Side-chain changes in an antibody Fv against a ribbon-helix-helix domain-containing protein

The target was a ribbon-helix-helix domain-containing protein, or one domain of it: MIQGKEPREGAQSIAIDPFVSGFDMQLARPLSRSIRLNGFATCLRLERVYWEILGDMAQLNNCSINTLLSHVDREVHLRHGGVRNFSGLVRVVCVVHSLKEAGMEVVQRHWRETPQ

The starting Fv, numbered sequentially along each chain, was: VH: EVQLLESGGGLVQPGGSLRLSCAASGFTFSSFIMSWVRQAPGKGLEWVSSIDDDGENTYYADSVKGRFTISRDNSKNTLYLQMNSLRAEDTAVYYCARLFATGGPSPPNQPVWGQGTTVTVSS VL: QAVLTQPASLSASPGASASLTCTLRSGISVFFPLIYWYQQKPGSPPQYLLRYRSDSNKQQGSGVPSRFSGSKDASANAGILLISGLQSEDEADYYCMISKNNVSVFGGGTKLTVL

Computed backbone of the complex, before any changes:
């Protein structure tokens, strides 16, 4: 077919379509909620999808979102001395939970130093 | 050994009030969301109300909003349902329930139901 | 349309299997909710059987025989309670329940008769 001619290269194609199957943009809407963490009132701003995942996690454990988040806060202080970005930690916890629900293993090979 | 025991049911006229109590034993009551579920004679189960483990938030079926108030006293291991402006359609057996299981370590905490208390609203 | 719809009755022979459906209202996908199942015998309070979201997120009630299992049929938008090897003591009413935004709802219940 293309003897003596180079084939024309098409434009770059990205096979990922993030808006397939009725993606709901409301999930990306940020929502701030006043919450009580271990006796301290604070304000936590998360996108709606994370509040829904937190609600699901709380229901799986028969507790309130406040109780769930207080548990996360206590554990991170006990094990790691706290974190600078608690809302960032909460988002990671939500993502790890969702990956486990989907049967996907969380890959940790490349963020640890080689053991001595 | 996990037990829920309801009391306070009875016969009441329409427009009247009753207060139901549920004594919990055999588990750490303050750790769990608690619920009331009712069943009218010959009918299915209807969720009525739930209250968070710390008592901060309450939730109600539309059929009872504004008339019923759920509360808890964690120091007494007791759940309550204050029922006002009672109607004939509120006639049912009322169950106290720890309605949800936990996903925690084995063994997980299981749902548990009381034996129920009967409320009859008739004129 | 009711949020959860269950057939009013179902009959099956001893030793056979019964498949009890819990169909979600249009607009609520069966994929997401954790579906609880309860059994109720006449004159008794309900008893927990199991909960099911997926094969990786399910829980059998303590003492509930393994012949009781949960699943979902995405094409029918329904949760399924399967009871295999039916025994006469399985004759009971069966309820499904879901919870969203801390509001719970039961299906209307299915009366299972074992003939």
């Amino acid at each position: 077919m293309i003897q003596g001619k180079e084939p024309r290269e098409g434009a770059q194609s990205i096979a990922i379509d993030p808006f397939v199957s009725g993606f709901d943009m409301q999930l990306a809407r940020p929502l701030s909620r006043s919450i009580r963490l271990n006796g301290f009132a604070t304000c936590l701003r998360l996108e709606r999808v994370y509040w829904e995942i937190l609600g699901d996690m709380a229901q799986l454990n028969n507790c309130s979102i406040n109780t769930l988040l207080s548990h996360v806060d206590r554990e991170v202080h006990l094990r790691h001395g706290g974190v600078r970005n608690f809302s960032g930690l909460v988002r990671v916890v939500c993502v790890v939970h969702s990956l486990k629900e989907a049967g996907m293993e969380v890959v940790q090979r490349h963020w640890r130093e080689t053991p001595q | 050994e996990v037990q829920l025991l309801e009391s306070g049911g009875g016969l009441v006229q329409p427009g009247g009030s009753l207060r139901l109590s549920c004594a919990a034993s055999g588990f750490t009551f303050s750790s769990f969301i608690m619920s009331w579920v009712r069943q009218a004679p010959g009918k299915g189960l209807e969720w009525v109300s739930s209250i968070d483990d710390d008592g901060e938030n309450t939730y109600y079926a539309d059929s009872v909003k504004g008339r019923f108030t759920i509360s808890r006293d964690n120091s007494k291991n007791t759940l309550y349902l204050q029922m006002n402006s009672l109607r004939a359609e509120d006639t049912a057996v009322y169950y106290c329930a720890r309605l949800f299981a936990t996903g925690g370590p084995s063994p997980p905490n299981q749902p548990v139901w009381g034996q129920g208390t009967t409320v009859t609203v008739s004129s | 349309q009711a949020v959860l719809t269950q057939p009013a009755s179902l009959s099956a022979s001893p030793g056979a299997s019964a498949s009890l459906t819990c169909t979600l209202r249009s607009g609520i996908s069966v994929f997401f909710p954790l579906i609880y199942w309860y059994q109720q015998k006449p004159g008794s309070p309900p008893q927990y059987l199991l909960r099911y979201r997926s094969d990786s997120n399910k829980q059998q009630g303590s003492g509930v025989p393994s012949r009781f299992s949960g699943s979902k049929d995405a094409s029918a938008n329904a949760g399924i309670l399967l009871i295999s090897g039916l025994q006469s003591e399985d004759e009971a009413d069966y309820y499904c329940m879901i919870s969203k935004n801390n509001v719970s709802v039961f299906g209307g219940g299915t009366k299972l008769t074992v003939l």

All structures and binding effects described here came from computation, and none was measured.

Round 1. The change N57S shortened a light-chain asparagine in CDR-L2 that had hydrogen-bonded to target E101 and rested against it. With N57S, the predicted affinity for the target rose. Serine kept both interactions, and new hydrogen bonds linked light S56 to the backbone of target G103 and the backbone of heavy I33 to that of target N62. The smaller side chain may have let the partners settle closer. This variant became the parent sequence.

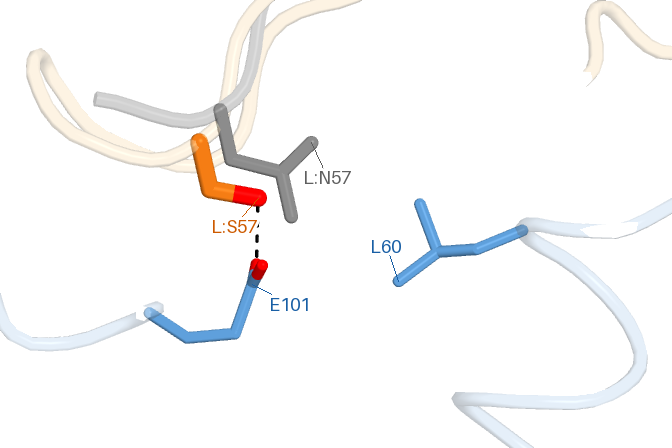
Light N57S beside target L60 and E101, with the old side chain in gray, the new one in orange and target residues in blue. Throughout, dashed lines are the polar contacts of just the one model drawn; the text follows the consensus of the predictions, so the two can differ.

Round 2. Heavy F100R, in CDR-H3, replaced a phenylalanine that lay against target Q59 and N62 and made a backbone hydrogen bond to N62. In the prediction, the mutant looked like a large improvement. Arginine touched both residues and bonded to N62 through its side chain, while light L34 gained packing with target Q59 and light R51 with target L60. A long stem with a hydrogen-donating tip probably suited these amides better than a ring. The change was carried forward.

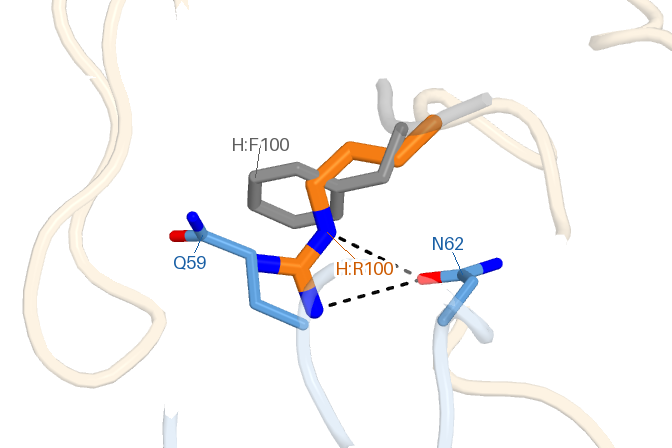
Heavy F100R with target Q59 and N62.

Round 3. Light K100L altered a CDR-L3 lysine that had no lasting contact with the target. Predicted binding worsened, and the change was dropped. Leucine made no lasting contact either, and light L34 lost its packing against target Q59. The contacts offered little explanation, although a hydrophobic residue may have been poorly suited to this part of the loop.

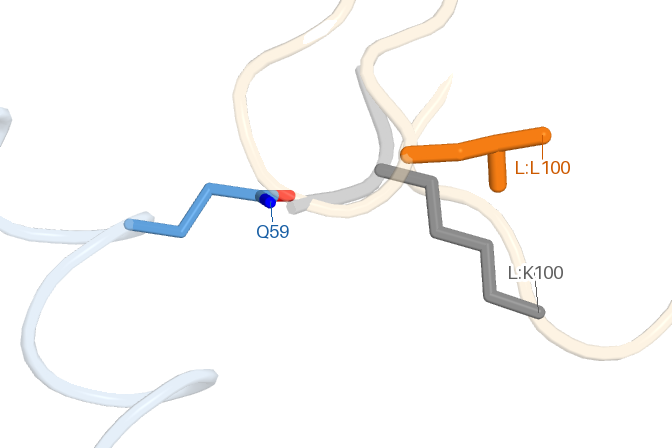
Light K100L with target Q59.

Round 4. Light S54Y put a tyrosine in CDR-L2 where serine had only grazed target E101. Compared with the parent sequence, it produced looser modelled binding. The ring lay against E101, but packing was lost between light L34 and target Q59 and between light R51 and target L60. Its bulk may have shifted the light chain, and serine was retained.

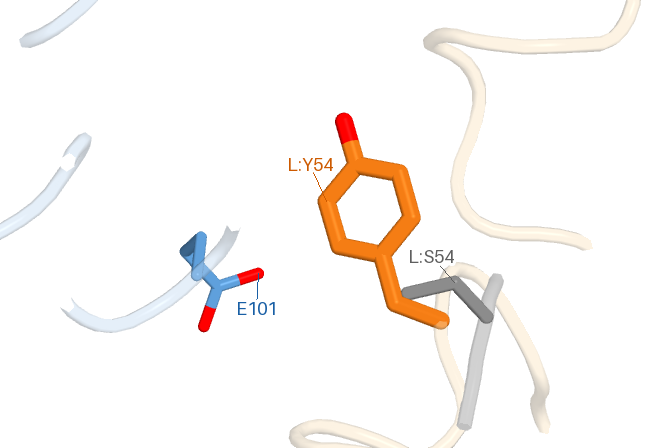
Light S54Y with target E101.

Round 5. Heavy G103I added a branched side chain in CDR-H3, where glycine had shared a backbone-to-backbone hydrogen bond with target L60. It seemed to leave predicted affinity intact. Isoleucine kept that bond, packed against target L60 and N61, and added a backbone hydrogen bond to N61. The cost of fitting a branch so near the main chain may have offset these gains. Glycine stayed in the parent sequence.

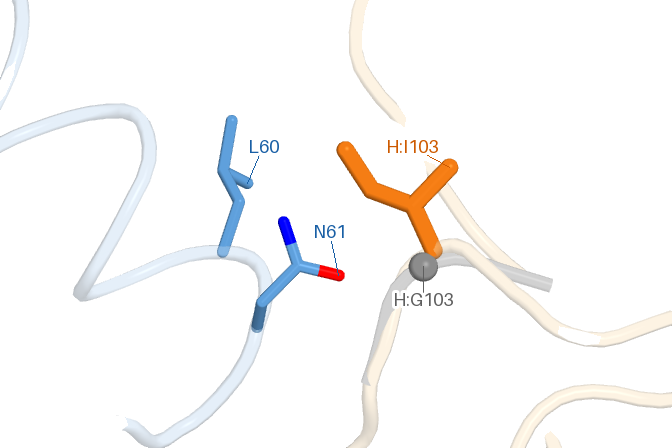
Heavy G103I with target L60 and N61.

Round 6. Heavy I33L, in CDR-H1, changed an isoleucine that sat against target N62 and C63 and held N62 through backbone hydrogen bonds. With I33L, computed affinity stayed about where it was. Leucine preserved the bonds but lost the packing, and the two light-chain contacts lost in round 4 lapsed again. This suggested that the backbone mattered most here, and that those two contacts alone did not account for round 4. Isoleucine was kept.

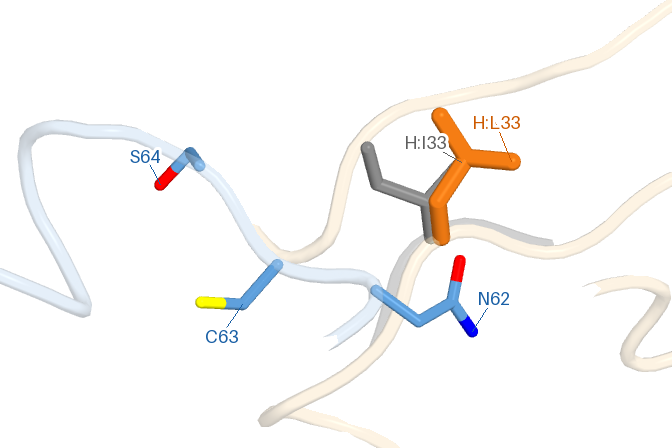
Heavy I33L with target N62, C63 and S64.

Round 7. Light S99D introduced an acid in CDR-L3, at a serine that scarcely reached target Q59. The modelled mutant looked like a long step backward and was set aside. Aspartate both touched Q59 and hydrogen-bonded to it, so the contacts did not explain the loss. Possibly one hydrogen bond could not repay the cost of stripping water from a charged group.

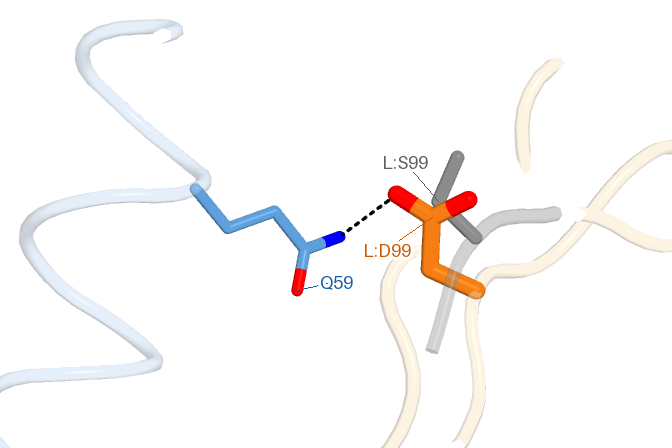
Light S99D with target Q59.

Round 8. Heavy D53S removed a CDR-H2 carboxylate that hydrogen-bonded to the side chains of target S64 and T67 and to the backbone of S64. Predicted binding worsened sharply. The variant could not be placed reliably on the target, so its contacts were unknown. A short hydroxyl presumably could not replace two oxygens accepting bonds from several donors. Aspartate remained.

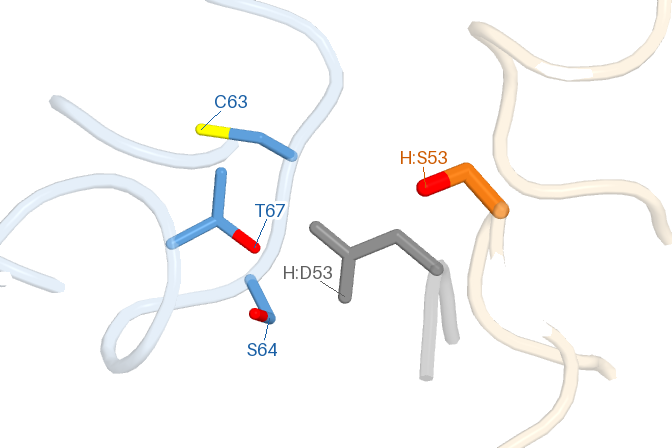
Heavy D53S with target C63, S64 and T67.

Round 9. Light R53Q neutralized a CDR-L2 arginine that formed salt bridges with target D56 and E101. Relative to the parent sequence, it produced far looser computed binding and was not kept. No dependable model of the complex emerged. Glutamine can donate hydrogen bonds, but it lacks the positive charge that this pair of acids probably required.

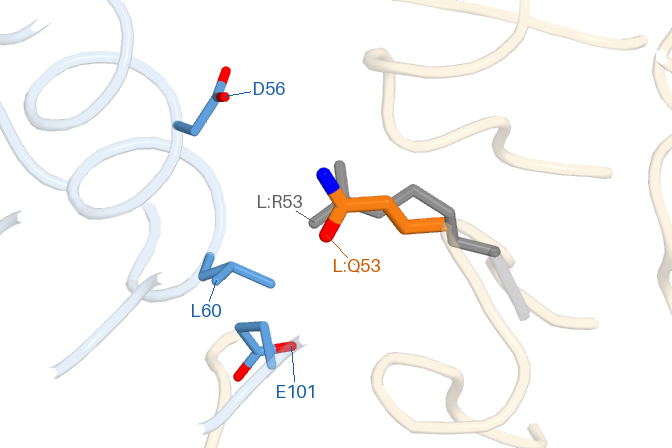
Light R53Q with target D56, L60 and E101.

Round 10. Heavy R100P exchanged the arginine that lay along target Q59 and N62 and hydrogen-bonded to N62. It seemed to diminish predicted affinity greatly, and the binding arrangement became uncertain. Proline has neither a long polar side chain nor a backbone amide hydrogen to donate, and its ring may also have distorted CDR-H3. Arginine was retained.

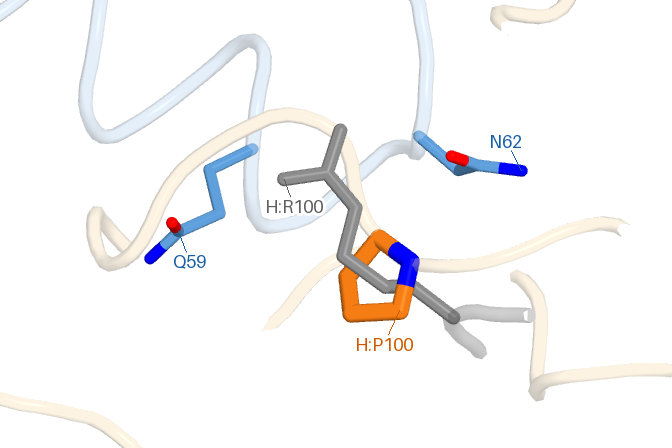
Heavy R100P, superimposed on the pose of the parent sequence, with target Q59 and N62.

Round 11. Heavy R100Y placed a tyrosine at the same site, again replacing the arginine beside target Q59 and N62. With R100Y, predicted affinity fell steeply, and the change was discarded. No contacts could be assigned with confidence. Taken with round 2, the result suggested that a rigid ring, even one bearing a hydroxyl, was a poor substitute for a flexible, charged donor.

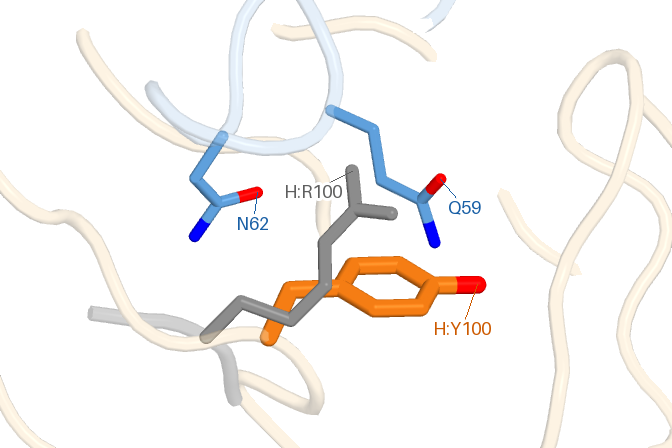
Heavy R100Y with target Q59 and N62.

Round 12. Heavy D54E lengthened a CDR-H2 aspartate that only brushed target N66. In the calculation, the mutant looked like a wash. Glutamate formed a salt bridge with target R36, while light R51 lost its packing against target L60. An ion pair at the rim of an interface competes with water, which may be why this one brought no net gain. The parent sequence was unchanged.

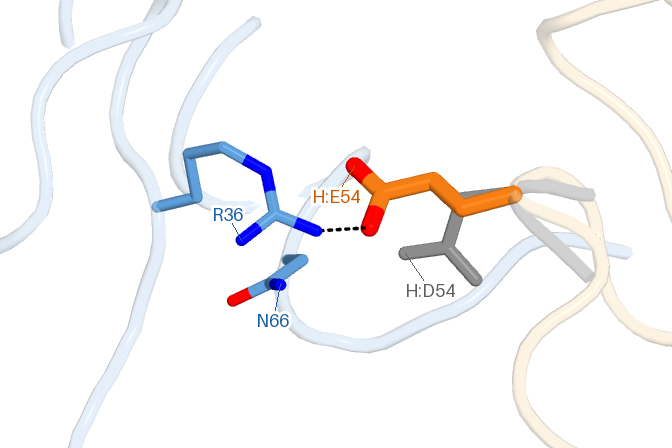
Heavy D54E with target R36 and N66.

Round 13. Light R53N substituted a short amide for the arginine bridging target D56 and E101. Modelled binding worsened greatly, leaving no trustworthy placement of the Fv. Asparagine thus fared like glutamine, supporting the inference that this position needed charge, reach or both. Arginine again stayed.

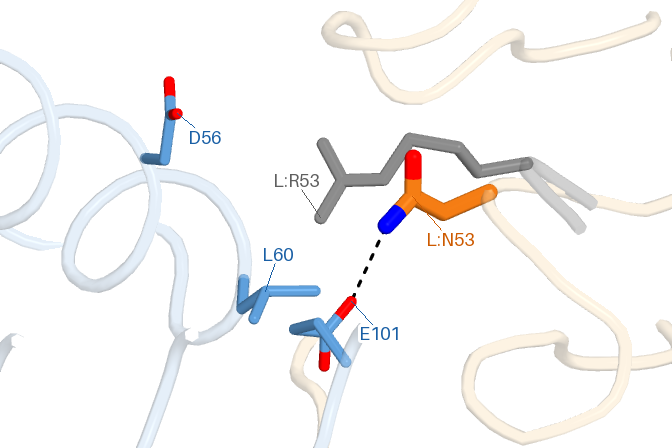
Light R53N with target D56, L60 and E101.

Round 14. Light K100Q returned to the CDR-L3 lysine that lacked a steady partner on the target. Compared with the parent sequence, it produced roughly equivalent predicted binding and was not adopted. Glutamine made glancing contact with target Q59, and heavy G103 gained a backbone hydrogen bond to target N61. Since glutamine was tolerated and leucine was not, polarity probably mattered more here than charge.

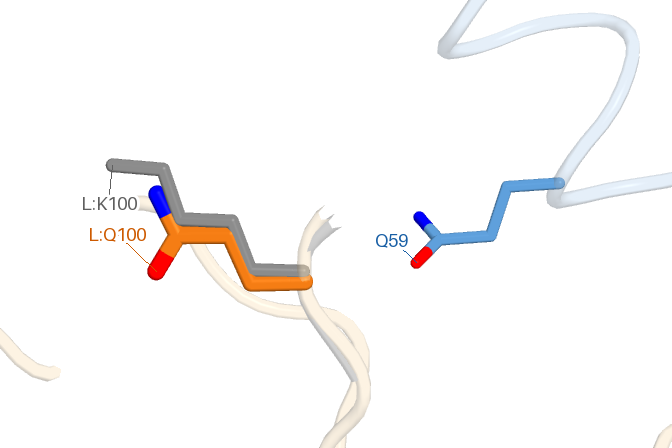
Light K100Q with target Q59.

Round 15. Light S57W put tryptophan in place of the CDR-L2 serine that hydrogen-bonded to target E101. It seemed to diminish computed affinity severely, and serine was kept. The complex was too uncertain for its contacts to be read. Serine had outperformed both asparagine and tryptophan, as would be expected if there were little room beside E101.

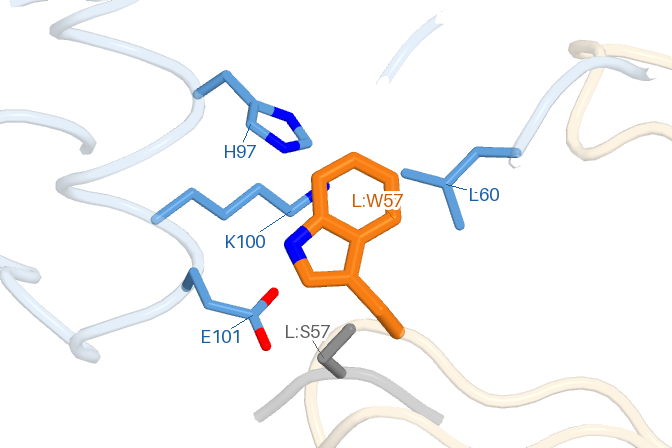
Light S57W with target L60, H97, K100 and E101.

Round 16. Heavy G103M replaced the CDR-H3 glycine whose backbone bonded to that of target L60. With G103M, predicted affinity rose. Methionine gave up that bond, made a backbone hydrogen bond to target N61, and nestled against target L60, N61 and H97. Its unbranched, flexible chain reached H97, which isoleucine had not, and may have fitted with less strain. The change was carried forward.

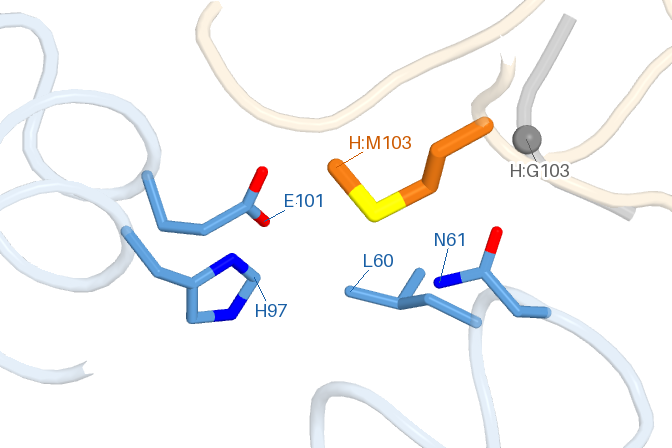
Heavy G103M with target L60, N61, H97 and E101.

The best design of the series combined light N57S, heavy F100R and heavy G103M: VH: EVQLLESGGGLVQPGGSLRLSCAASGFTFSSFIMSWVRQAPGKGLEWVSSIDDDGENTYYADSVKGRFTISRDNSKNTLYLQMNSLRAEDTAVYYCARLRATMGPSPPNQPVWGQGTTVTVSS VL: QAVLTQPASLSASPGASASLTCTLRSGISVFFPLIYWYQQKPGSPPQYLLRYRSDSSKQQGSGVPSRFSGSKDASANAGILLISGLQSEDEADYYCMISKNNVSVFGGGTKLTVL

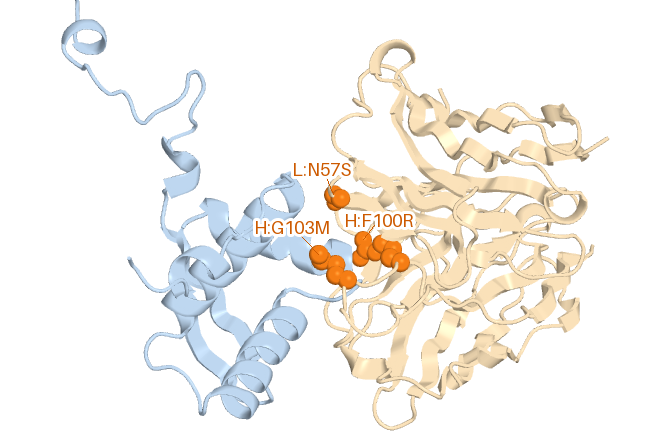
The whole final complex, with the target in pale blue, the Fv in pale orange and the side chains that differ from the start as orange spheres.

This design was predicted to bind far better than the starting Fv, although its modelled interface was only moderately certain. It centered on the target stretch from Q59 to T67, with heavy F32, I33 and R100 gathered around N62, heavy T102 and M103 against N61, and light L34 and the framework residue light R51 against L60.

The predictions favored three charged anchors: arginine at heavy 100 for target Q59 and N62, aspartate at heavy 53 for target S64 and T67, and arginine at light 53 for target D56 and E101. Every replacement tried at these sites carried a large predicted cost. They also favored a small polar residue at light 57 and a long, flexible hydrophobic one at heavy 103. Heavy 33, which appeared to work mainly through its backbone, accepted isoleucine or leucine, and heavy 54 accepted either acid.

The predictions argued against aromatic residues or proline at heavy 100, bulky rings at light 54 and 57, aspartate at light 99 and leucine at light 100. An added contact was by itself a poor guide, since several variants gained one while their predicted binding held level or fell.